User: How can a nanobody grip a site that mixes exposed hydrocarbon, charged side chains and backbone groups open to hydrogen bonding? The target is a YdhR family protein from Paracoccaceae.

Target sequence: MIRPAFLLPRPLGGLALVEALFRRPDTPAPDGSTRGWGERISSAVAKLLMRGIAAGYSAKSDPPQGPQGGPVMLHITFRYTDLPERFRREMDEAAPFLSHVPGLISKLWAEDGAGQAAGNYLFDCRRNARMYLDEIFARGPGADPRILDVSIRILDVLTGPSRMTRALP

Starting nanobody: EVQLVESGGGLVQAGGSLGLSCSASGLTEPAYMSGWYRQAPGKQREFVARIVGRGYTVYADTVKGRFTISRDNAKNTVYLQMNSLKPEDTAVYYCSSLVFDSPDYWGQGTLVTVSS

A model of the two together, with the target as the first chain:
């Protein structure tokens, strides 16, 4: 556990956020030989959060999208061509930043150790799931040539059965 | 109903160029991710290129530097410009589009033949 260095009240607070924002602007080639999707997610989340801070308003304080926007499940599957160890380091890099994605309630990270991965995300509403896809996923795994066969579904959560089986708070 | 129609396939000499397009009809919103795949006789379908979100592009190593994917969201059309073609690029090329809340859509394919 690396929580002593990570567990500060703001483990993603000012210092980590600043470091992710001020990464060098020159990026490795799209073939990804030096920079992976984990760092790309970290940078994308940091930029999203700073956009809200710089504007003086939260990015999620946008106009109402309508009276109904119940929770959704975002289900993403893909294959990866990296070694499983490197893929796991990408997840370790991304996960702390992903925990700050607006509207993300929970995420199960899963893989078979042989090149197939899945994520089940619970979002508070469809709009926030789409924002994650546009601002974070597309810049991270979506733009990484080592990530293949991407499948994405956004499904309305059936709240009754889901609470009955402890999948909603 | 959503339909994807590929066009631009044909016969071309090695070293030549060919532009493919994929026109989508029936979409209620622009595709989030669109891509090109190809299948040569006796081989599995393989990834060629994709364009994601606001324009992030990804290419297979075998085509990097020679092929360019692009998109016109106003026309719901995805393009694949293929330069410096080789006989091993001979295949049926398929486009696909992913729209949120829907299964992936696929075209029926367009044949590209590169003669030596």
């Amino acid at each position: 556990m690396i929580r002593p260095a990570f567990l500060l009240p703001r483990p993603l607070g000012g210092l980590a956020l600043v470091e992710a924002l001020f990464r060098r602007p020159d990026t490795p080639a799209p073939d990804g030989s030096t920079r992976g999707w984990g760092e790309r997610i970290s940078s994308a989340v940091a930029k999203l959060l700073m956009r809200g801070i710089a504007a003086g308003y939260s990015a999620k304080s946008d106009p109402p999208q309508g009276p109904q926007g119940g929770p959704v499940m975002l289900h993403i599957t893909f294959r990866y061509t990296d070694l499983p160890e490197r893929f796991r380091r990408e997840m370790d890099e991304a996960a702390p930043f992903l925990s700050h994605v607006p509207g993300l309630i929970s995420k199960l990270w899963a893989e078979d150790g042989a090149g197939q991965a899945a994520g089940n995300y619970l979002f508070d509403c469809r709009r926030n799931a789409r924002m994650y896809l546009d601002e974070i996923f597309a810049r991270g795994p979506g733009a990484d040539p080592r990530i293949l066969d991407v499948s994405i579904r956004i499904l309305d959560v059936l709240t009754g059965p889901s609470r009955m089986t402890r999948a909603l708070p | 109903e959503v339909q994807l129609v590929e066009s631009g396939g044909g016969l071309v000499q090695a070293g030549g160029s060919l532009g493919l397009s994929c026109s989508a009809s029936g979409l209620t919103e622009p595709a989030y991710m669109s891509g090109w795949y190809r299948q040569a006789p006796g081989k599995q379908r393989e990834f060629v290129a994709r364009i994601v979100g606001r324009g992030y592009t990804v290419y297979a190593d075998t085509v990097k530097g020679r092929f360019t994917i692009s998109r016109d969201n106003a026309k719901n059309t995805v393009y694949l410009q293929m330069n410096s073609l080789k006989p091993e690029d001979t295949a049926v090329y398929y486009c696909s589009s992913l729209v949120f809340d829907s299964p992936d859509y696929w075209g029926q394919g367009t044949l590209v033949t590169v003669s030596s």

Reply: It has to cover the nonpolar surface while giving partners to the polar groups it buries, across a helical stretch, a loop and a strand. All structures and binding effects here are computed predictions, not measurements. Numbering runs sequentially along each chain, without an antibody scheme. Each variant is compared with the working design, the best so far.

User: What does Y32G do in the binder's CDR1?

Reply: Predicted affinity decreases sharply. Y32 rests against target L133, A138 and I152 and hydrogen-bonds to the backbone of L133 and A138. Glycine has no side chain to do either job, a likely cause, though the variant has no reliable modelled pose.

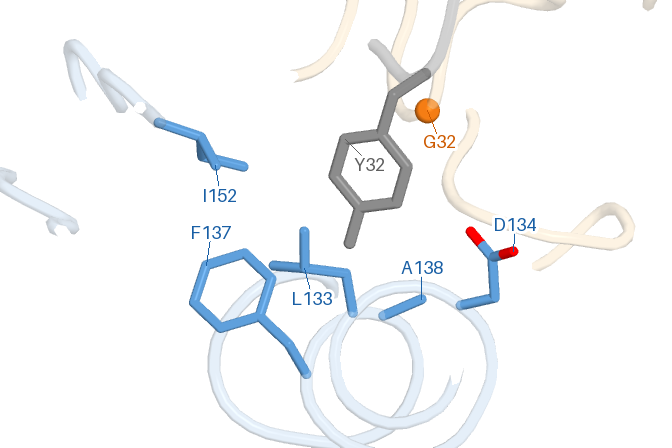
Y32G is shown with the old side chain gray, the new residue orange, and target L133, D134, F137, A138 and I152 blue. In every panel, a dashed line is a polar contact in that particular model; the text goes by what most predictions agree on, which may be fewer bonds.

User: And Y32E?

Reply: It comes out far behind in the prediction, with its placement uncertain. Glutamate can accept hydrogen bonds, but a charge is probably a poor substitute for a ring against this nonpolar patch.

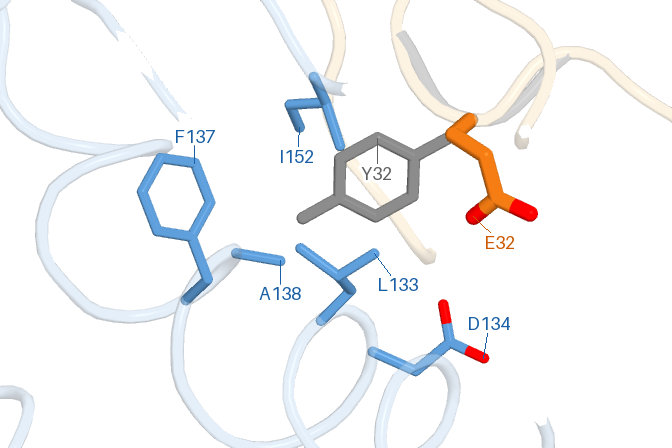
Y32E is laid onto the earlier pose beside target L133, D134, F137, A138 and I152.

User: What about M33Y, next door?

Reply: A large decrease in predicted affinity follows. Binder M33 lies against target V150, where a rigid ring may not fit as flexible methionine does. No dependable pose is available to confirm that.

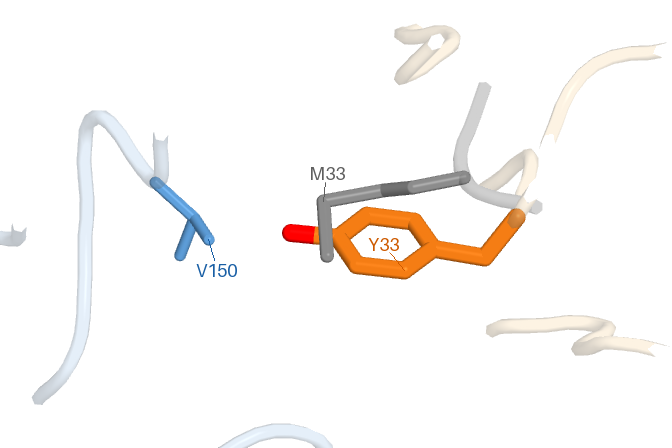
M33Y appears beside target V150.

User: How does R50K+Y56R+D101H fare?

Reply: It falls behind in the prediction. In CDR2, R50 hydrogen-bonds to the target backbone at G142, D144 and I147, while Y56 covers target A138, R139 and A143. In CDR3, D101 forms salt bridges with target R126 and R130. The variant cannot be placed with confidence, and no single change can be blamed.

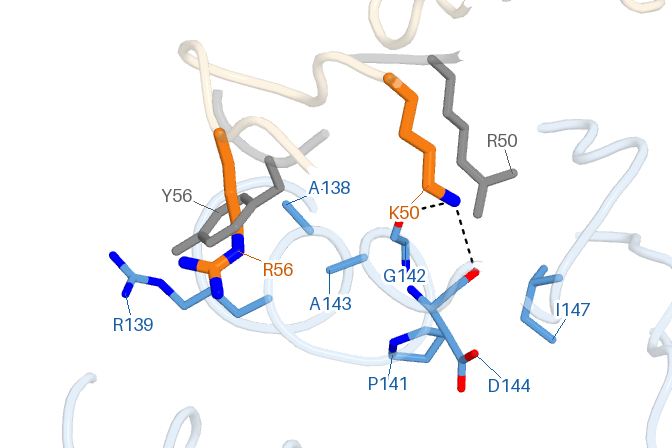
R50K+Y56R is shown with target A138, R139, P141, G142, A143, D144 and I147.

User: And R50H alone?

Reply: Predicted affinity decreases greatly, and the pose is unresolved. Histidine probably lacks the reach and the spread of hydrogen-bond donors that let arginine engage the target loop's backbone.

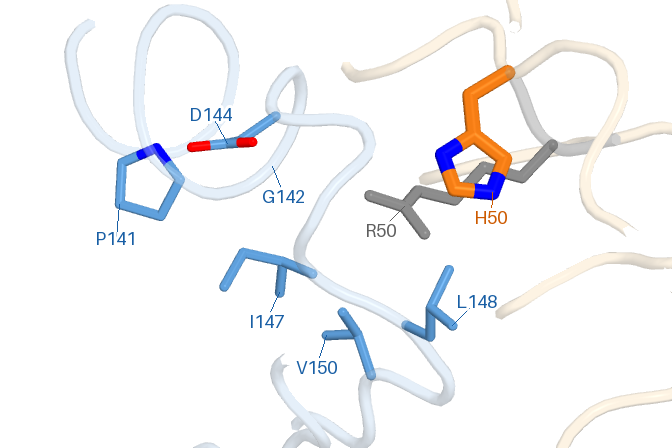
R50H appears with target P141, G142, D144, I147, L148 and V150.

User: What happens with Y56I?

Reply: It comes out ahead in the prediction and becomes the working design. Isoleucine gives up tyrosine's hydrogen bond to target R139 but still covers A138, R139 and A143, and binder framework residue F47 gains contact with target P145. Compact nonpolar packing seems to count for more here than that bond.

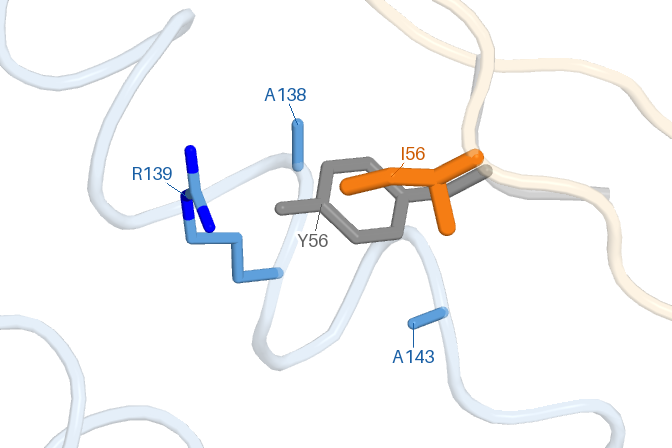
Y56I is shown against target A138, R139 and A143.

User: What about D101F in CDR3?

Reply: Predicted affinity decreases. In the working design, D101 pairs with target R126 and hydrogen-bonds to the backbone of I154. Phenylalanine only leans against those residues, suggesting that a bulky ring is a poor trade at this polar spot.

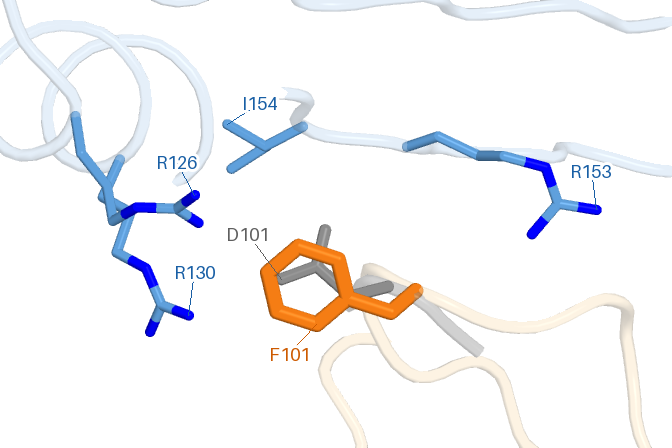
D101F appears with target R126, R130, R153 and I154.

User: And D101G?

Reply: The prediction is about level, so D101 stays. Glycine merely grazes target I152, R153 and I154. The salt bridge to R126 may therefore bring little net benefit, perhaps because pairing charges means stripping water from them.

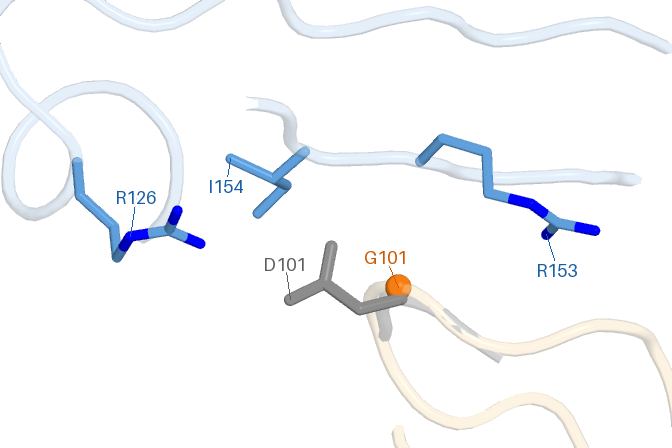
D101G is shown near target R126, R153 and I154.

User: And D101N?

Reply: Predicted affinity increases, and N101 joins I56 in the working design. The salt bridge goes, but asparagine keeps the hydrogen bond to target I154's backbone, nestles against R153 and I154, and adds a backbone-to-backbone bond with I152. A small neutral amide plausibly lets CDR3 settle along the target strand.

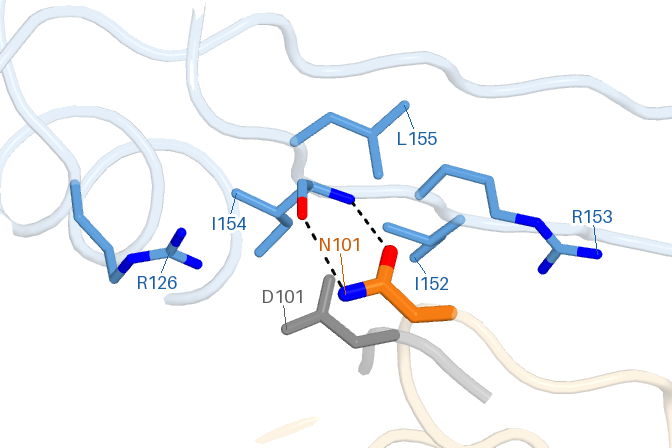
D101N appears with target R126, I152, R153, I154 and L155.

User: What does Y32V+V52N+N101Y do?

Reply: It lands far behind in the prediction, without a trustworthy pose. It removes the Y32 ring, now against target L133, F137 and I152, makes CDR2's V52 polar where it meets target A138 and G142, and swaps N101's amide for a large ring. Any of these could contribute.

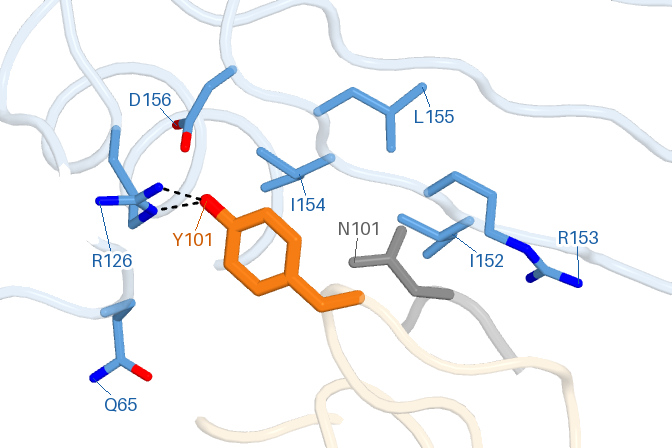
N101Y is shown with target Q65, R126, I152, R153, I154, L155 and D156.

User: How about F100L in CDR3?

Reply: Predicted affinity is essentially unchanged, and F100 stays. Leucine retains contact with target R130, L133 and I152 while losing I154, so this position appears not to require an aromatic ring.

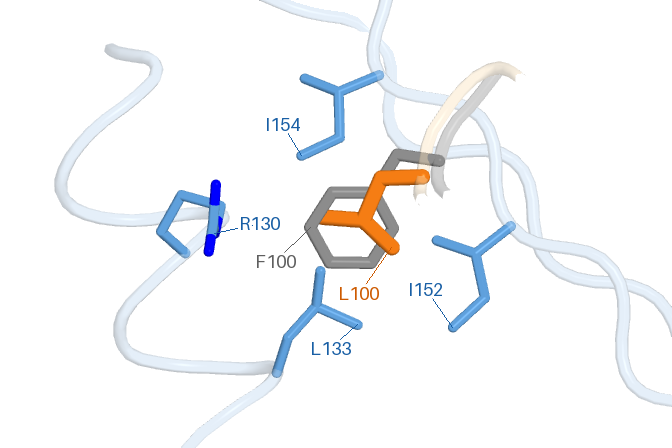
F100L appears against target R130, L133, I152 and I154.

User: And Y32I+R50E+S102H?

Reply: Predicted affinity decreases steeply, and no clear pose emerges. Binder R50 bonds to the target backbone at P141, G142, D144 and I147, and glutamate cannot donate such hydrogen bonds. Yet the Y32 ring also goes, and CDR3's S102, whose backbone bonds to target R153, changes too, so the causes cannot be separated.

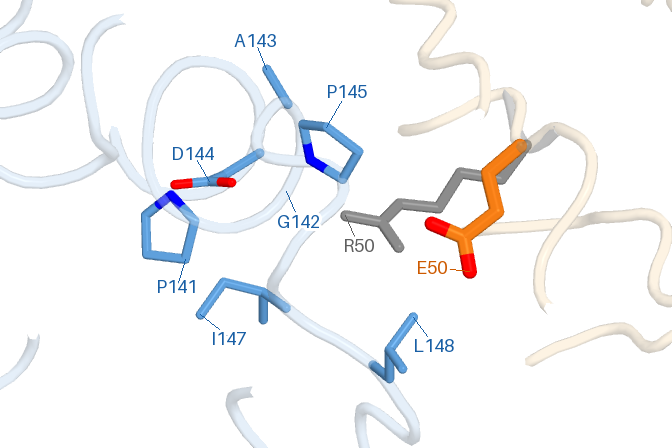
R50E is laid onto the earlier pose beside target P141, G142, A143, D144, P145, I147 and L148.

User: What about V52T+I56V+F100L?

Reply: This variant comes out behind in the prediction. T52 only brushes target A138, where valine covers A138 and G142. Position 56 shifts from target A138 and R139 to A143, L100 loses target L133 and I154, and binder M33 leaves target V150. Packing looks generally looser, though no one change is shown to cause it.

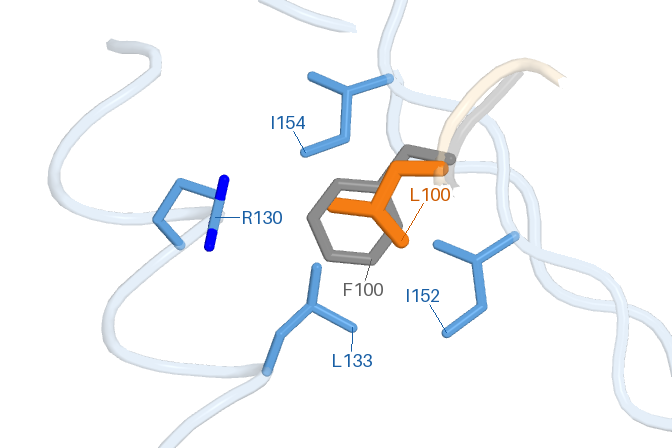
F100L is shown with target R130, L133, I152 and I154.

User: And I56V+F100I+S102E?

Reply: Predicted affinity increases, and all three changes enter the working design. V56 touches target A138 and A143 in place of A138 and R139. I100 keeps target R130, I152 and I154 but loses L133, and E102 retains serine's backbone bond to target R153. Glutamate might suit that arginine's charge, but no salt bridge is modelled, and the contacts do not clearly explain the gain.

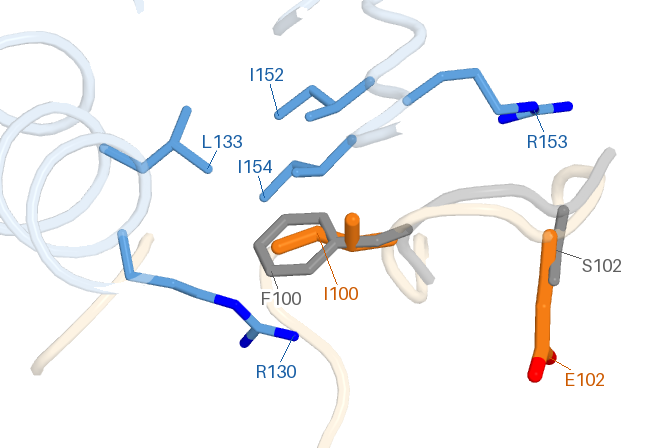
F100I+S102E appears with target R130, L133, I152, R153 and I154.

User: What does L98M do in CDR3?

Reply: It roughly ties in the prediction, so L98 remains. Leucine meets target V150 and I152, methionine only I152. The position seems to tolerate another nonpolar chain of similar size.

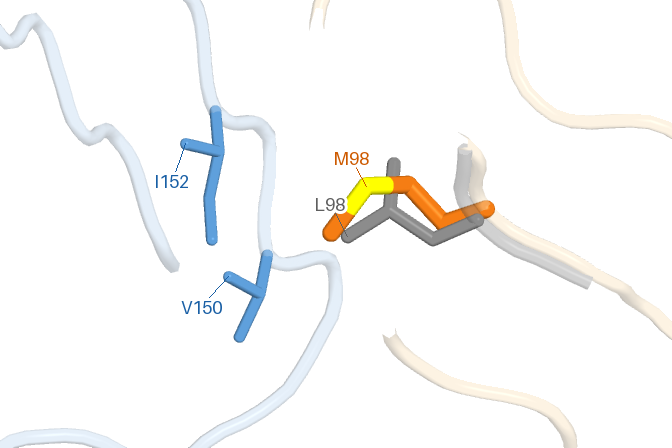
L98M is shown beside target V150 and I152.

User: How does R54K+I100F+N101D fare?

Reply: Predicted affinity decreases. In CDR2, K54 keeps arginine's salt bridge to target D134 but loses the one to E135, and binder V52 slips off target G142. F100 regains target L133, while D101 keeps asparagine's strand contacts and adds a backbone bond to target R153. The lost contacts or the restored charge at 101 may be responsible, but neither is isolated here.

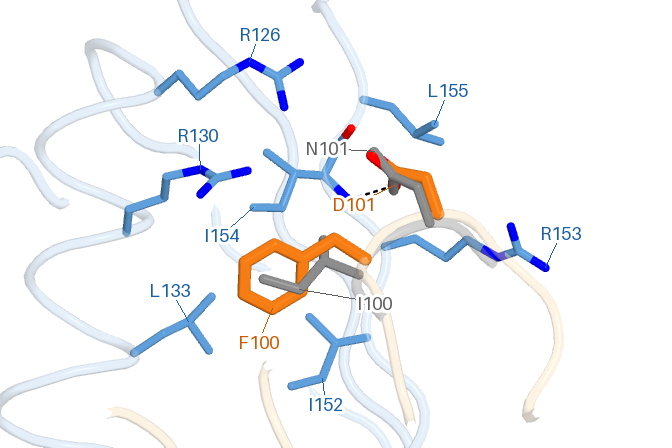
I100F+N101D appears with target R126, R130, L133, I152, R153, I154 and L155.

User: And V52E?

Reply: It comes out behind in the prediction. Glutamate still meets target A138 but loses G142, and binder V56 loses its own contact with A138. A longer, charged chain probably disturbs the close fit against these small helix residues.

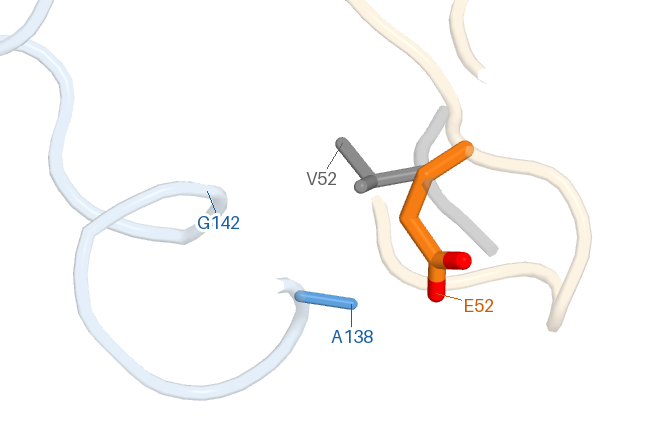
V52E is shown beside target A138 and G142.

User: Which design is best overall?

Reply: The one carrying Y56V+F100I+D101N+S102E, which comes out far ahead of the start in the prediction and has a confidently modelled interface.

Final nanobody: EVQLVESGGGLVQAGGSLGLSCSASGLTEPAYMSGWYRQAPGKQREFVARIVGRGVTVYADTVKGRFTISRDNAKNTVYLQMNSLKPEDTAVYYCSSLVINEPDYWGQGTLVTVSS

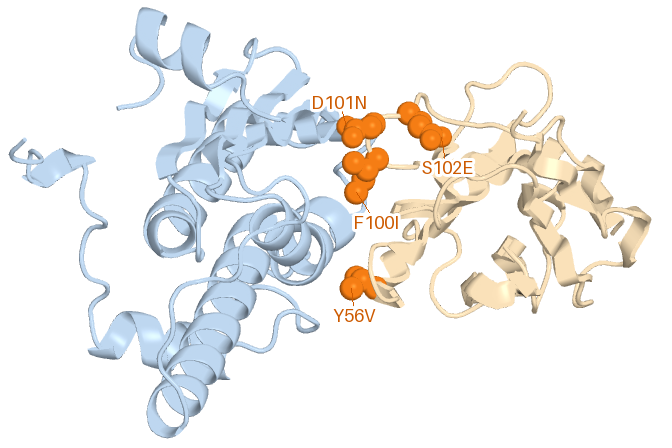
The final complex shows the target in pale blue and the binder in pale orange, with side chains that differ from the start as orange spheres.

User: So what does this target want from a binder?

Reply: The predictions favor keeping binder Y32 on the nonpolar patch around target L133 and I152, flexible M33 on target V150, and R50 donating hydrogen bonds to the target backbone between P141 and I147. Every single change tried at these positions brings a large predicted loss.

Against target A138, G142 and A143, they favor compact nonpolar side chains: valine at binder 52, and isoleucine or, in the final combination, valine at 56. Binder R54 pairs with target D134 and E135, though its own contribution is untested.

Along the target strand from I152 to I154, they favor nonpolar residues at binder 98 and 100, with some freedom of shape, and a neutral amide at 101. E102 is supported only alongside V56 and I100.

The predictions argue against stripping the ring from binder 32, shortening 50, placing bulky rings at 33 or 101, and putting a negative charge at 52.